Designing an antibody Fv against a UspA domain protein

The target is a protein from an unclassified Candidatus Epulonipiscium that contains a universal stress protein A (UspA) domain, and the sequence here may be just one domain of it. The site spans two helices, nearby strands and their connecting loops.

Target sequence: MKKVLVCITIQQNSKRLMDKGKEVATEFGAELHVLHIRMGATIFDTPTSHQLFEELFAYGSEIGGEVHFLCSSNVTKTISDFIKENKISHLVVGSTSQNASTVLEELQRKIKSLDEIIVVERAKV

Starting Fv: VH: QVQLQQSGPGLVKPSQTLSLTCTVAGGSDDDSIYLWSWIRQPAGKGLEWIGRISDGGRTNYNPSLKSRVTISVDTSKNQFSLRLSSVTAEDTAVYYCARAEFLDSLDDVAMIVWGKGTTVTVSS VL: AIRMTQSPSSLSASVGDRVTITCQASQDIDDALNWYQQKPGKAPKLLIYVANSLHTGVPSRFSGSGFGTDFTFTISSLQPEDIATYYCQQSFSLPLTFGQGTKLEIK

The two are predicted to dock like this:
Amino acid sequence: MKKVLVCITIQQNSKRLMDKGKEVATEFGAELHVLHIRMGATIFDTPTSHQLFEELFAYGSEIGGEVHFLCSSNVTKTISDFIKENKISHLVVGSTSQNASTVLEELQRKIKSLDEIIVVERAKV
Amino acid sequence: QVQLQQSGPGLVKPSQTLSLTCTVAGGSDDDSIYLWSWIRQPAGKGLEWIGRISDGGRTNYNPSLKSRVTISVDTSKNQFSLRLSSVTAEDTAVYYCARAEFLDSLDDVAMIVWGKGTTVTVSS
Amino acid sequence: AIRMTQSPSSLSASVGDRVTITCQASQDIDDALNWYQQKPGKAPKLLIYVANSLHTGVPSRFSGSGFGTDFTFTISSLQPEDIATYYCQQSFSLPLTFGQGTKLEIK
Repeated sequence: MKKVLVCITIQQNSKRLMDKGKEVATEFGAELHVLHIRMGATIFDTPTSHQLFEELFAYGSEIGGEVHFLCSSNVTKTISDFIKENKISHLVVGSTSQNASTVLEELQRKIKSLDEIIVVERAKV
Repeated sequence: QVQLQQSGPGLVKPSQTLSLTCTVAGGSDDDSIYLWSWIRQPAGKGLEWIGRISDGGRTNYNPSLKSRVTISVDTSKNQFSLRLSSVTAEDTAVYYCARAEFLDSLDDVAMIVWGKGTTVTVSS
Repeated sequence: AIRMTQSPSSLSASVGDRVTITCQASQDIDDALNWYQQKPGKAPKLLIYVANSLHTGVPSRFSGSGFGTDFTFTISSLQPEDIATYYCQQSFSLPLTFGQGTKLEIK
């Protein structure tokens, strides 16, 4: 079974990443998963707007996604573990710079089970 | 607790190659993605990013130094190294190695773990 | 390369004061801005990432804000141990670049 993971941050335009994830999930008849990882020890220690967080969480559920959030001190390990444990086949990520190409190459090298990584360029606004 | 241990000479003559090594001590995670980075700071001045290398060997260099810089990684020794060729007095600085880590997203990077620095003087 | 300009270059303040440092990018970098603290004789230490998020273990008196080109770093109540030079750094595009630094001293 195909499973699509969308990695988001708490940003006003993260809905476009979830929309792309829904599009891919529909194309393959796949489960949609949405993941946010917060750097820090607890969820209570966040400077991020609670309203935007709740809006994004609700939207992910509204479009039929299973929404996950985790606290971690190591984002790339947590994403890698999530992909392996949940048998994710397609990863959707955003990019604001060419930094993302390095991480995508390293993820593909370390996680052989991924069929595809889909990069969505941030909209220039 | 990861630590970065720097080694290399503190004095280099003009036109020679500066060579520094950074050894990773403590635990590291096979599933984690790190960018092994070099940064320098002339005395009393700001920070300059030199470049970085991934475990897979992809490098990115500051264009201002690109023709003179080589960064390498030896994962079997838990080491990464900087070579800077044809040095002049303008290359006198404290050199830091750092482990850069991805933060809340896969495209946001910060230097989280830093070595203590190696003071390098370029002088005859 | 993206130029990062900090203001002021130096400042003196008293314990308990609110301190504000600004950082301006030469082009839009979204929220891809980090703040580092460097104490004399030490390596830099990350305080704030993605403009407004505190790194683990950083005291809550530190905060950041901004998006686009204009960013602000604030210490709500200055403490003696906050004597340092503070650097902003953009991570939007390569080469990674730092502001010139702001040296903070206690009166």

Numbering is sequential along each chain shown. Binder residues are marked heavy or light, and all others belong to the target. Nothing here has been made or tested in a laboratory, so structures and binding effects alike are predictions.

At the start, heavy CDR1 lies against the target helices carrying Thr76 and Lys110, and heavy CDR2 meets Glu105 and Glu106. Heavy CDR3 reaches toward Ile79 and Ser95, while the light chain touches Gln11, Thr96 and Arg122. Each trial is made on, and compared with, the current lead, initially this Fv.

Trial 1. Heavy R52N shortens a CDR2 arginine that hydrogen-bonds to Asn99. The modelled interaction stays about the same, and the swap is not kept. The asparagine only grazes Asn99, heavy Asp107 loses a hydrogen bond to Thr96, and light Phe92 gains contact with Arg122. The arginine's bond appears dispensable.

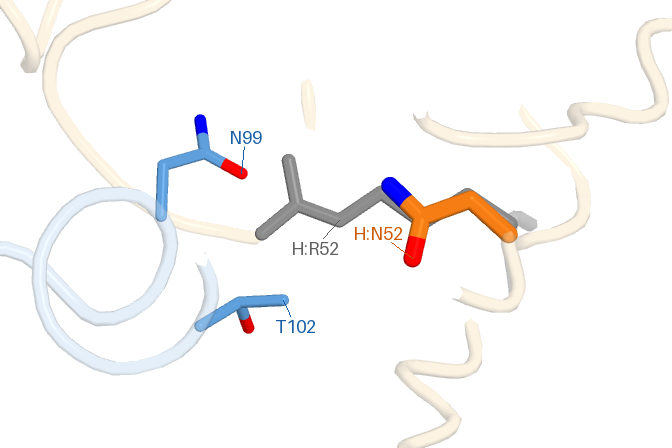
Heavy R52N near target Asn99 and Thr102, with the old side chain gray, the new one orange and target residues blue, as in every close-up. In every panel, a dashed line is a polar contact in that particular model; the text counts only contacts that most of the models share.

Trial 2. Light F92Y adds a hydroxyl to a CDR3 ring that rests on Thr96 and whose backbone bonds to Ser97. The calculation has no real preference, so phenylalanine stays. Tyrosine gives up those contacts for a hydrogen bond to Lys124, while heavy Asp107 forms a salt bridge with Arg122, apparently an even trade.

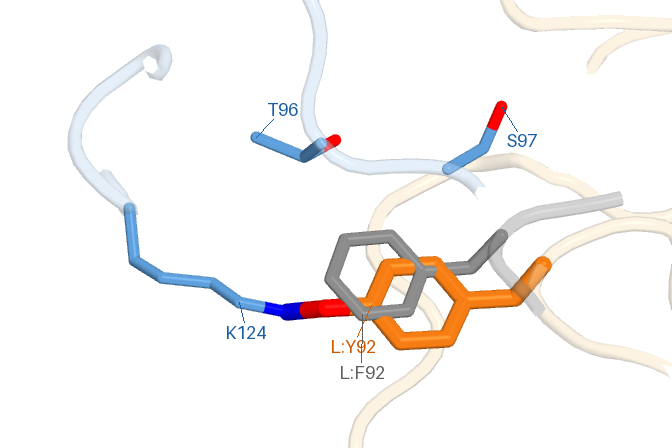
Light F92Y with target Thr96, Ser97 and Lys124.

Trial 3. Heavy S54Y replaces a CDR2 serine that lies against Glu106 and hydrogen-bonds to it. By the model, this design is less likely to bind, and it is dropped. The ring contacts Thr102 and Glu106, but the hydrogen bond disappears, as does the contact of light Phe92 with Thr96. A short hydroxyl side chain probably suits this carboxylate better than a bulky ring.

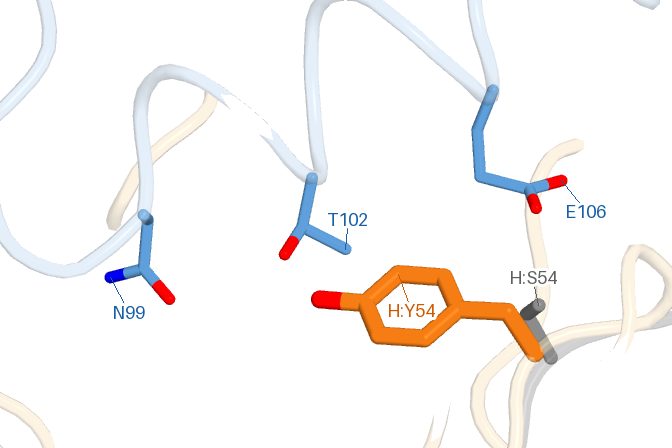
Heavy S54Y with target Asn99, Thr102 and Glu106.

Trial 4. Heavy E101D, heavy D104N and light S53N come together. Of the old residues, only heavy Asp104 has a steady contact, a hydrogen bond to the Met39 backbone. The modelled interaction is essentially unchanged, and none is kept. Heavy Asn104 merely brushes Ile8, Thr9 and Ile37, the other new residues make no lasting contact, and heavy Asp108 pairs with Arg122. Their separate effects could be small or could cancel.

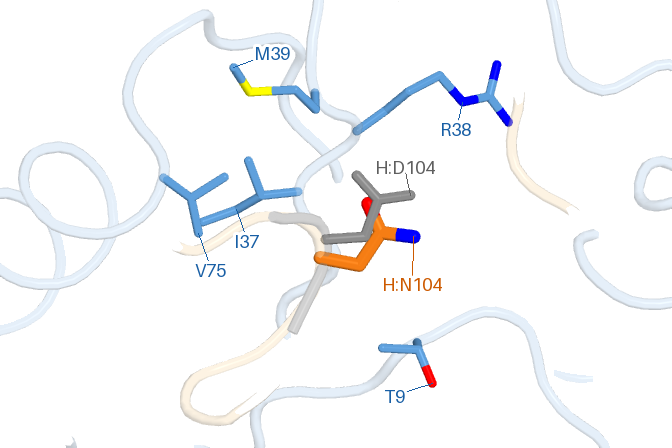
Heavy D104N with target Thr9, Ile37, Arg38, Met39 and Val75.

Trial 5. Light D30G removes a CDR1 aspartate that forms a salt bridge with Arg122. Binding is about as likely as before, by the model, and the current lead stands. Glycine has no steady partner, but heavy Asp107 now pairs with Arg122, suggesting that one nearby acid can cover for another.

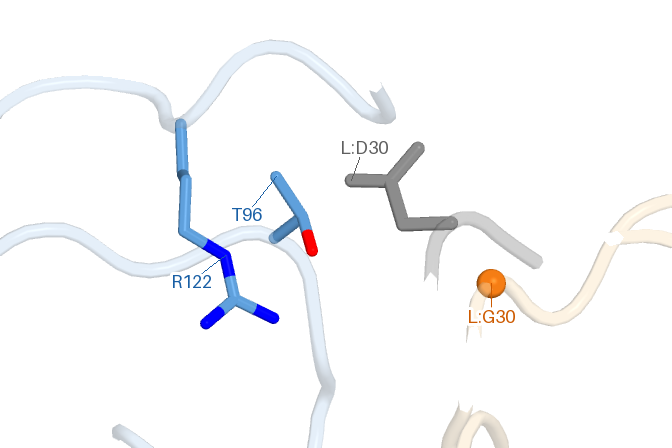
Light D30G with target Thr96 and Arg122.

Trial 6. Heavy D55G removes a CDR2 side chain that only skims Glu106, Arg109 and Lys110. The calculation is indifferent, and the swap is left behind. Glycine remains loosely near Glu106 and Arg109, and heavy Asp104 gains contact with His36. The aspartate probably had little to lose.

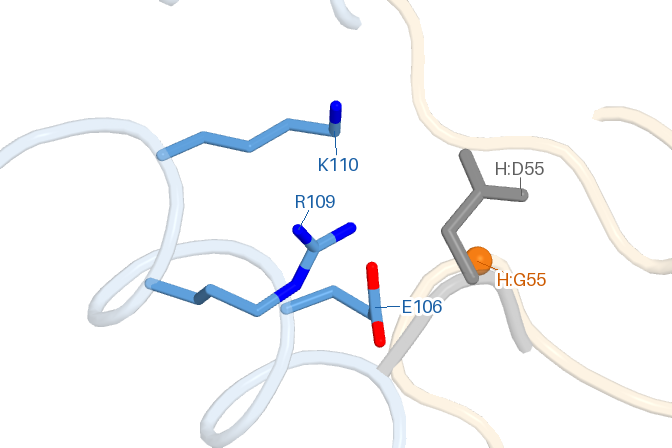
Heavy D55G with target Glu106, Arg109 and Lys110.

Trial 7. Heavy R58S replaces a CDR2 arginine that leans on Thr102 and forms a salt bridge with Glu105. The modelled interaction holds roughly level, so arginine remains. Serine hydrogen-bonds to Glu105, which may be enough, since exposed salt bridges often add little once the cost of shedding water is paid.

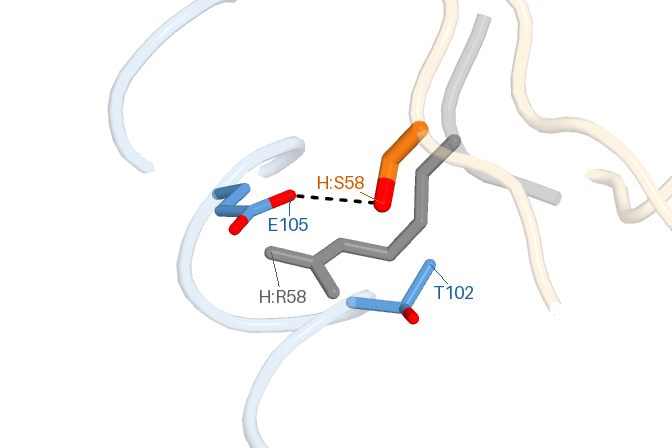
Heavy R58S with target Thr102 and Glu105.

Trial 8. Heavy D55P puts proline in place of the aspartate loosely touching Glu106, Arg109 and Lys110. The swap is neither favored nor disfavored by the calculation and is not adopted. Proline settles against Glu106 and heavy Phe102 against Asn99, while heavy Asp107 loses its hold on Ser95 and Thr96. These gains and losses may offset each other.

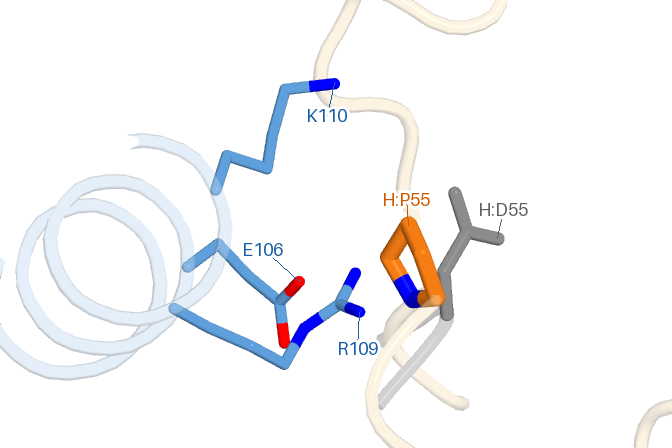
Heavy D55P with target Glu106, Arg109 and Lys110.

Trial 9. Heavy D29S neutralizes a CDR1 aspartate that lies against Lys77 in a salt bridge. The model finds binding about equally likely, leaving the current lead in place. Serine makes no steady contact, but heavy Arg58 bonds to Ser101 and heavy Asp107 pairs with Arg122. The Lys77 bridge looks replaceable.

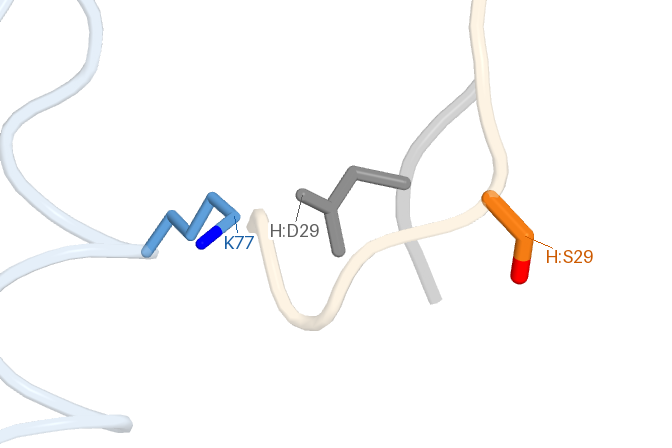
Heavy D29S with target Lys77.

Trial 10. Heavy D29P, heavy R58K and light F92Y are combined. The old residues touch, respectively, Lys77, Thr102 and Glu105, and Thr96 and Ser97. The modelled interaction hardly moves, and the set is not kept. Proline loses Lys77, which heavy Asp30 now contacts, and tyrosine only grazes Ser97, Gln98 and Lys124. Lysine preserves the arginine's contacts and adds a hydrogen bond to Ser101, consistent with a tolerant position.

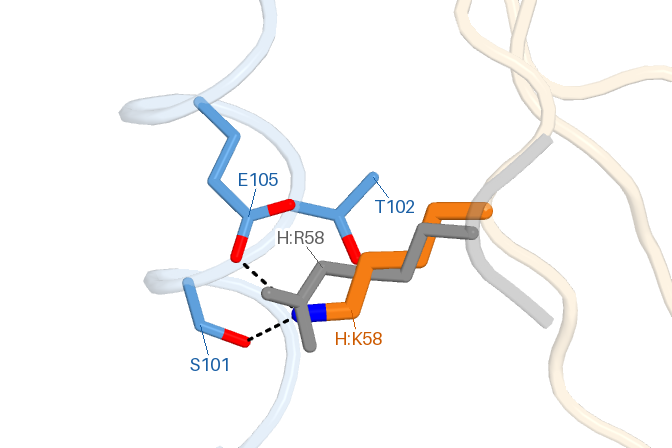
Heavy R58K with target Ser101, Thr102 and Glu105.

Trial 11. Light F92L exchanges the phenylalanine, with its Thr96 contact and backbone bond to Ser97, for leucine. The modelled interaction gets stronger, and this becomes the current lead. Leucine lies against Ser97 and makes a backbone-to-backbone hydrogen bond with Gln98. A smaller, branched side chain may let the loops fit together better than either aromatic ring does.

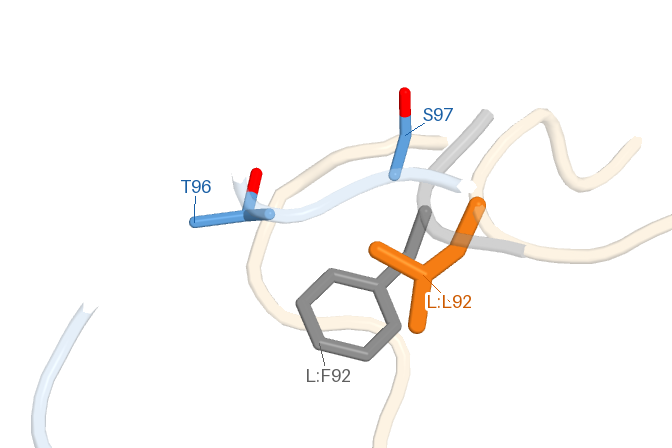
Light F92L with target Thr96 and Ser97.

Trial 12. Heavy S32G, heavy E101D and light L94A each shorten a side chain. In the current lead, heavy Ser32 bonds to Asn74 and, through its backbone, to Lys110. Heavy Glu101 has no steady partner, and light Leu94 rests on Gln98 and bonds to it through the backbone. The combination is favored by the calculation, and all three swaps are carried forward. Glycine keeps only the Lys110 bond, aspartate has no steady contact, and alanine barely reaches Gln98. Elsewhere, heavy Asp30 takes over Lys77 from heavy Asp29 but loses its backbone bond to Lys110, the heavy Asp31 backbone bonds to Ser80, and heavy Asp55 pairs with Lys110. The loops may seat better with less bulk, but no single swap can be credited.

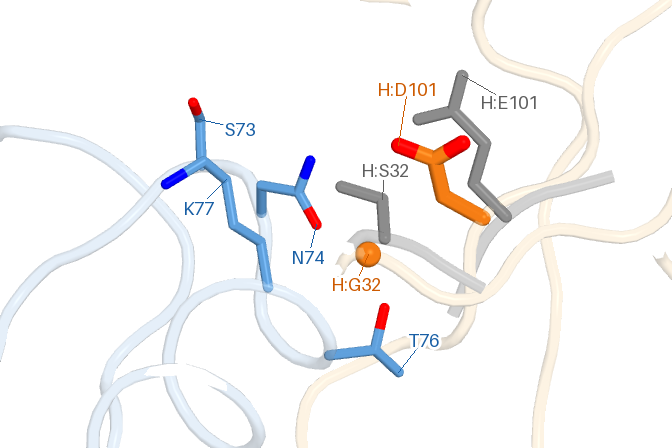
Heavy S32G and heavy E101D with target Ser73, Asn74, Thr76 and Lys77.

Trial 13. Heavy D104G removes a CDR3 aspartate that by now only brushes Thr9, Ile37 and Val75. The design is more likely to bind, by the model, and becomes the current lead. The pose shifts, leaving glycine loosely near Cys7, Ile79 and Val93. Heavy Ile33 trades packing against Thr76 and Val103 for Lys110, heavy Tyr34 meets Thr76, heavy Asn60 bonds to Thr102, and heavy Asp31 no longer crowds the like-charged Asp81. Since asparagine brought no gain in trial 4's combination, glycine's size or flexibility may matter more than the loss of charge.

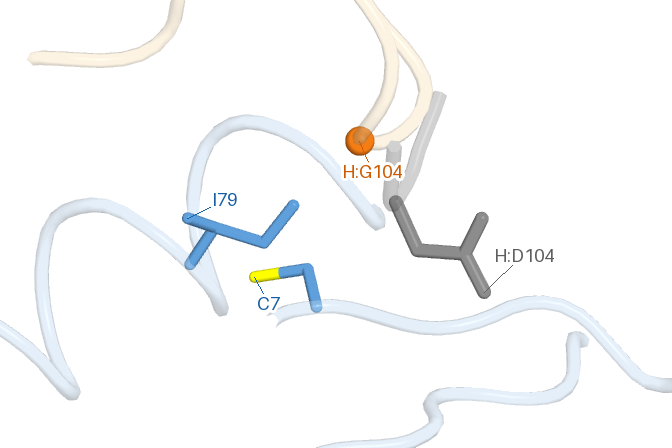
Heavy D104G with target Cys7 and Ile79, the old binder laid onto the new pose.

Trial 14. Heavy D107G removes a CDR3 aspartate that sits against Ser95 and hydrogen-bonds to Ser95, Thr96 and the Thr96 backbone. The modelled interaction gets much weaker, and the swap is rejected. Glycine only skims Gly94, Ser95 and Arg122, and the new contacts of heavy Tyr34 and heavy Asn60 are lost. The carboxylate probably anchors the loop in this pose, although losing these bonds in trial 8 brought no net penalty on the starting design.

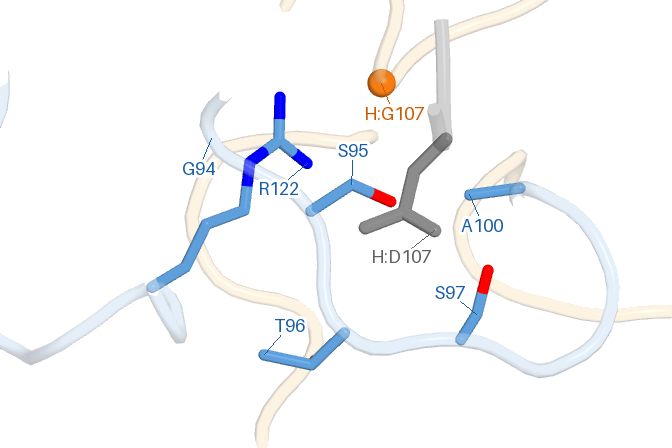
Heavy D107G with target Gly94, Ser95, Thr96, Ser97, Ala100 and Arg122.

Trial 15. Heavy G104I places a branched hydrophobic side chain where glycine lightly touches Cys7, Ile79 and Val93. It is strongly disfavored by the calculation, so glycine stays. Isoleucine does nestle against Cys7, Thr9, Ile37, Val75 and Ile79, but heavy Asp31, heavy Tyr34 and heavy Asp55 lose their packing against Lys84, Thr76 and Lys110. Filling this space may constrain CDR3 and unsettle the other loops, so richer local contact can mislead.

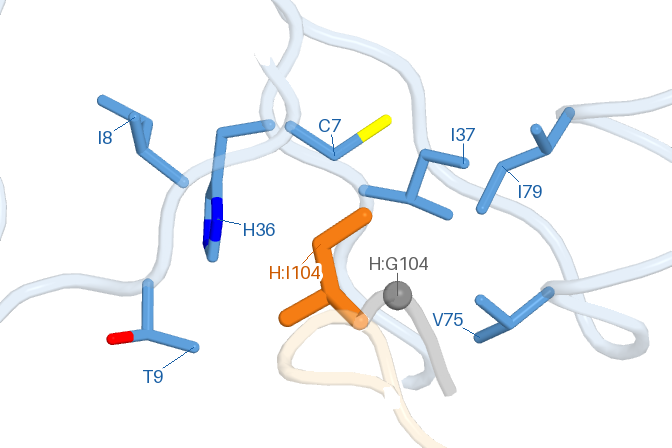
Heavy G104I with target Cys7, Ile8, Thr9, His36, Ile37, Val75 and Ile79.

Trial 16. Heavy D101Y replaces a CDR3 aspartate that now rests on Thr76. Binding becomes less likely, by the model, and the current lead is retained. Tyrosine touches both Asn74 and Thr76, and no contact is lost elsewhere. The contacts do not explain the decline.

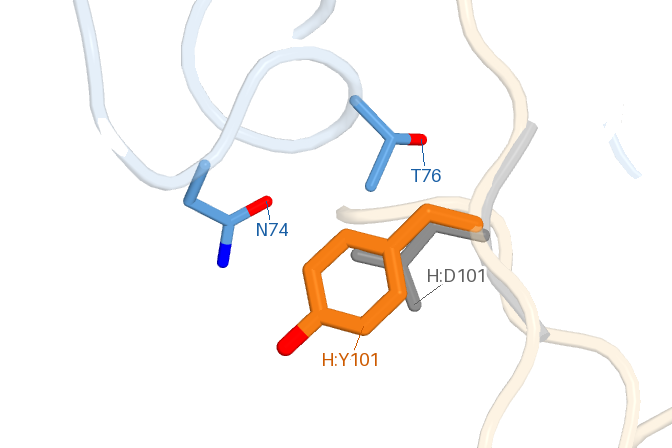
Heavy D101Y with target Asn74 and Thr76.

Trial 17. Heavy G32L adds a side chain to the CDR1 glycine whose backbone bonds to Lys110. The modelled interaction gets far weaker, and the swap is discarded. Leucine keeps that bond and presses against Thr76 and Lys77, but heavy Asp30 loses Lys77, and heavy Ile33 its backbone bond to Thr76. Despite some new contacts nearby, the bulk probably displaces a loop that accommodates serine or glycine.

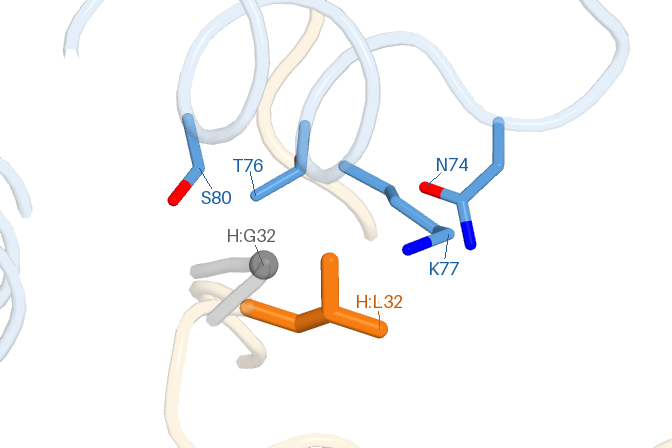
Heavy G32L with target Asn74, Thr76, Lys77 and Ser80.

The best design overall comes from trial 13 and carries heavy S32G, E101D and D104G with light F92L and L94A. By the model it is far more likely to bind than the starting Fv, and its interface is predicted with confidence.

Final Fv: VH: QVQLQQSGPGLVKPSQTLSLTCTVAGGSDDDGIYLWSWIRQPAGKGLEWIGRISDGGRTNYNPSLKSRVTISVDTSKNQFSLRLSSVTAEDTAVYYCARADFLGSLDDVAMIVWGKGTTVTVSS VL: AIRMTQSPSSLSASVGDRVTITCQASQDIDDALNWYQQKPGKAPKLLIYVANSLHTGVPSRFSGSGFGTDFTFTISSLQPEDIATYYCQQSLSAPLTFGQGTKLEIK

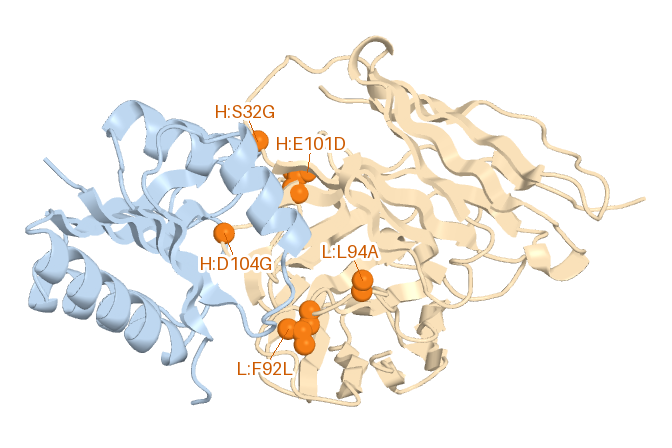
The whole final complex, with the target pale blue, the binder pale orange and the side chains that differ from the start as orange spheres.

For this target, the predictions favor a closely seated heavy CDR3, with aspartate at heavy 107 bonding to Ser95 and Thr96 and glycine at heavy 104. Hydrophobic side chains also carry the modelled interface, though no trial varies these: heavy Phe102 against Ile79, Val103 and Leu107, heavy Leu106 against Val93, Leu104 and Val119, and heavy Ile33 against Leu107 and Lys110. The calculation prefers a small residue at heavy 32, serine over tyrosine at heavy 54 facing Glu106, aspartate over tyrosine at heavy 101, and leucine over an aromatic ring at light 92.

Binder acids pair with Lys84, Lys110, Arg122 and Lys124, but the individual salt bridges tested appear replaceable, and heavy 29, 52, 55 and 58 and light 30 tolerate change on the starting design. The predictions argue against stripping the side chain from heavy 107 and against adding bulk at heavy 32, 54, 101 or 104, even when the larger residue touches more of the target.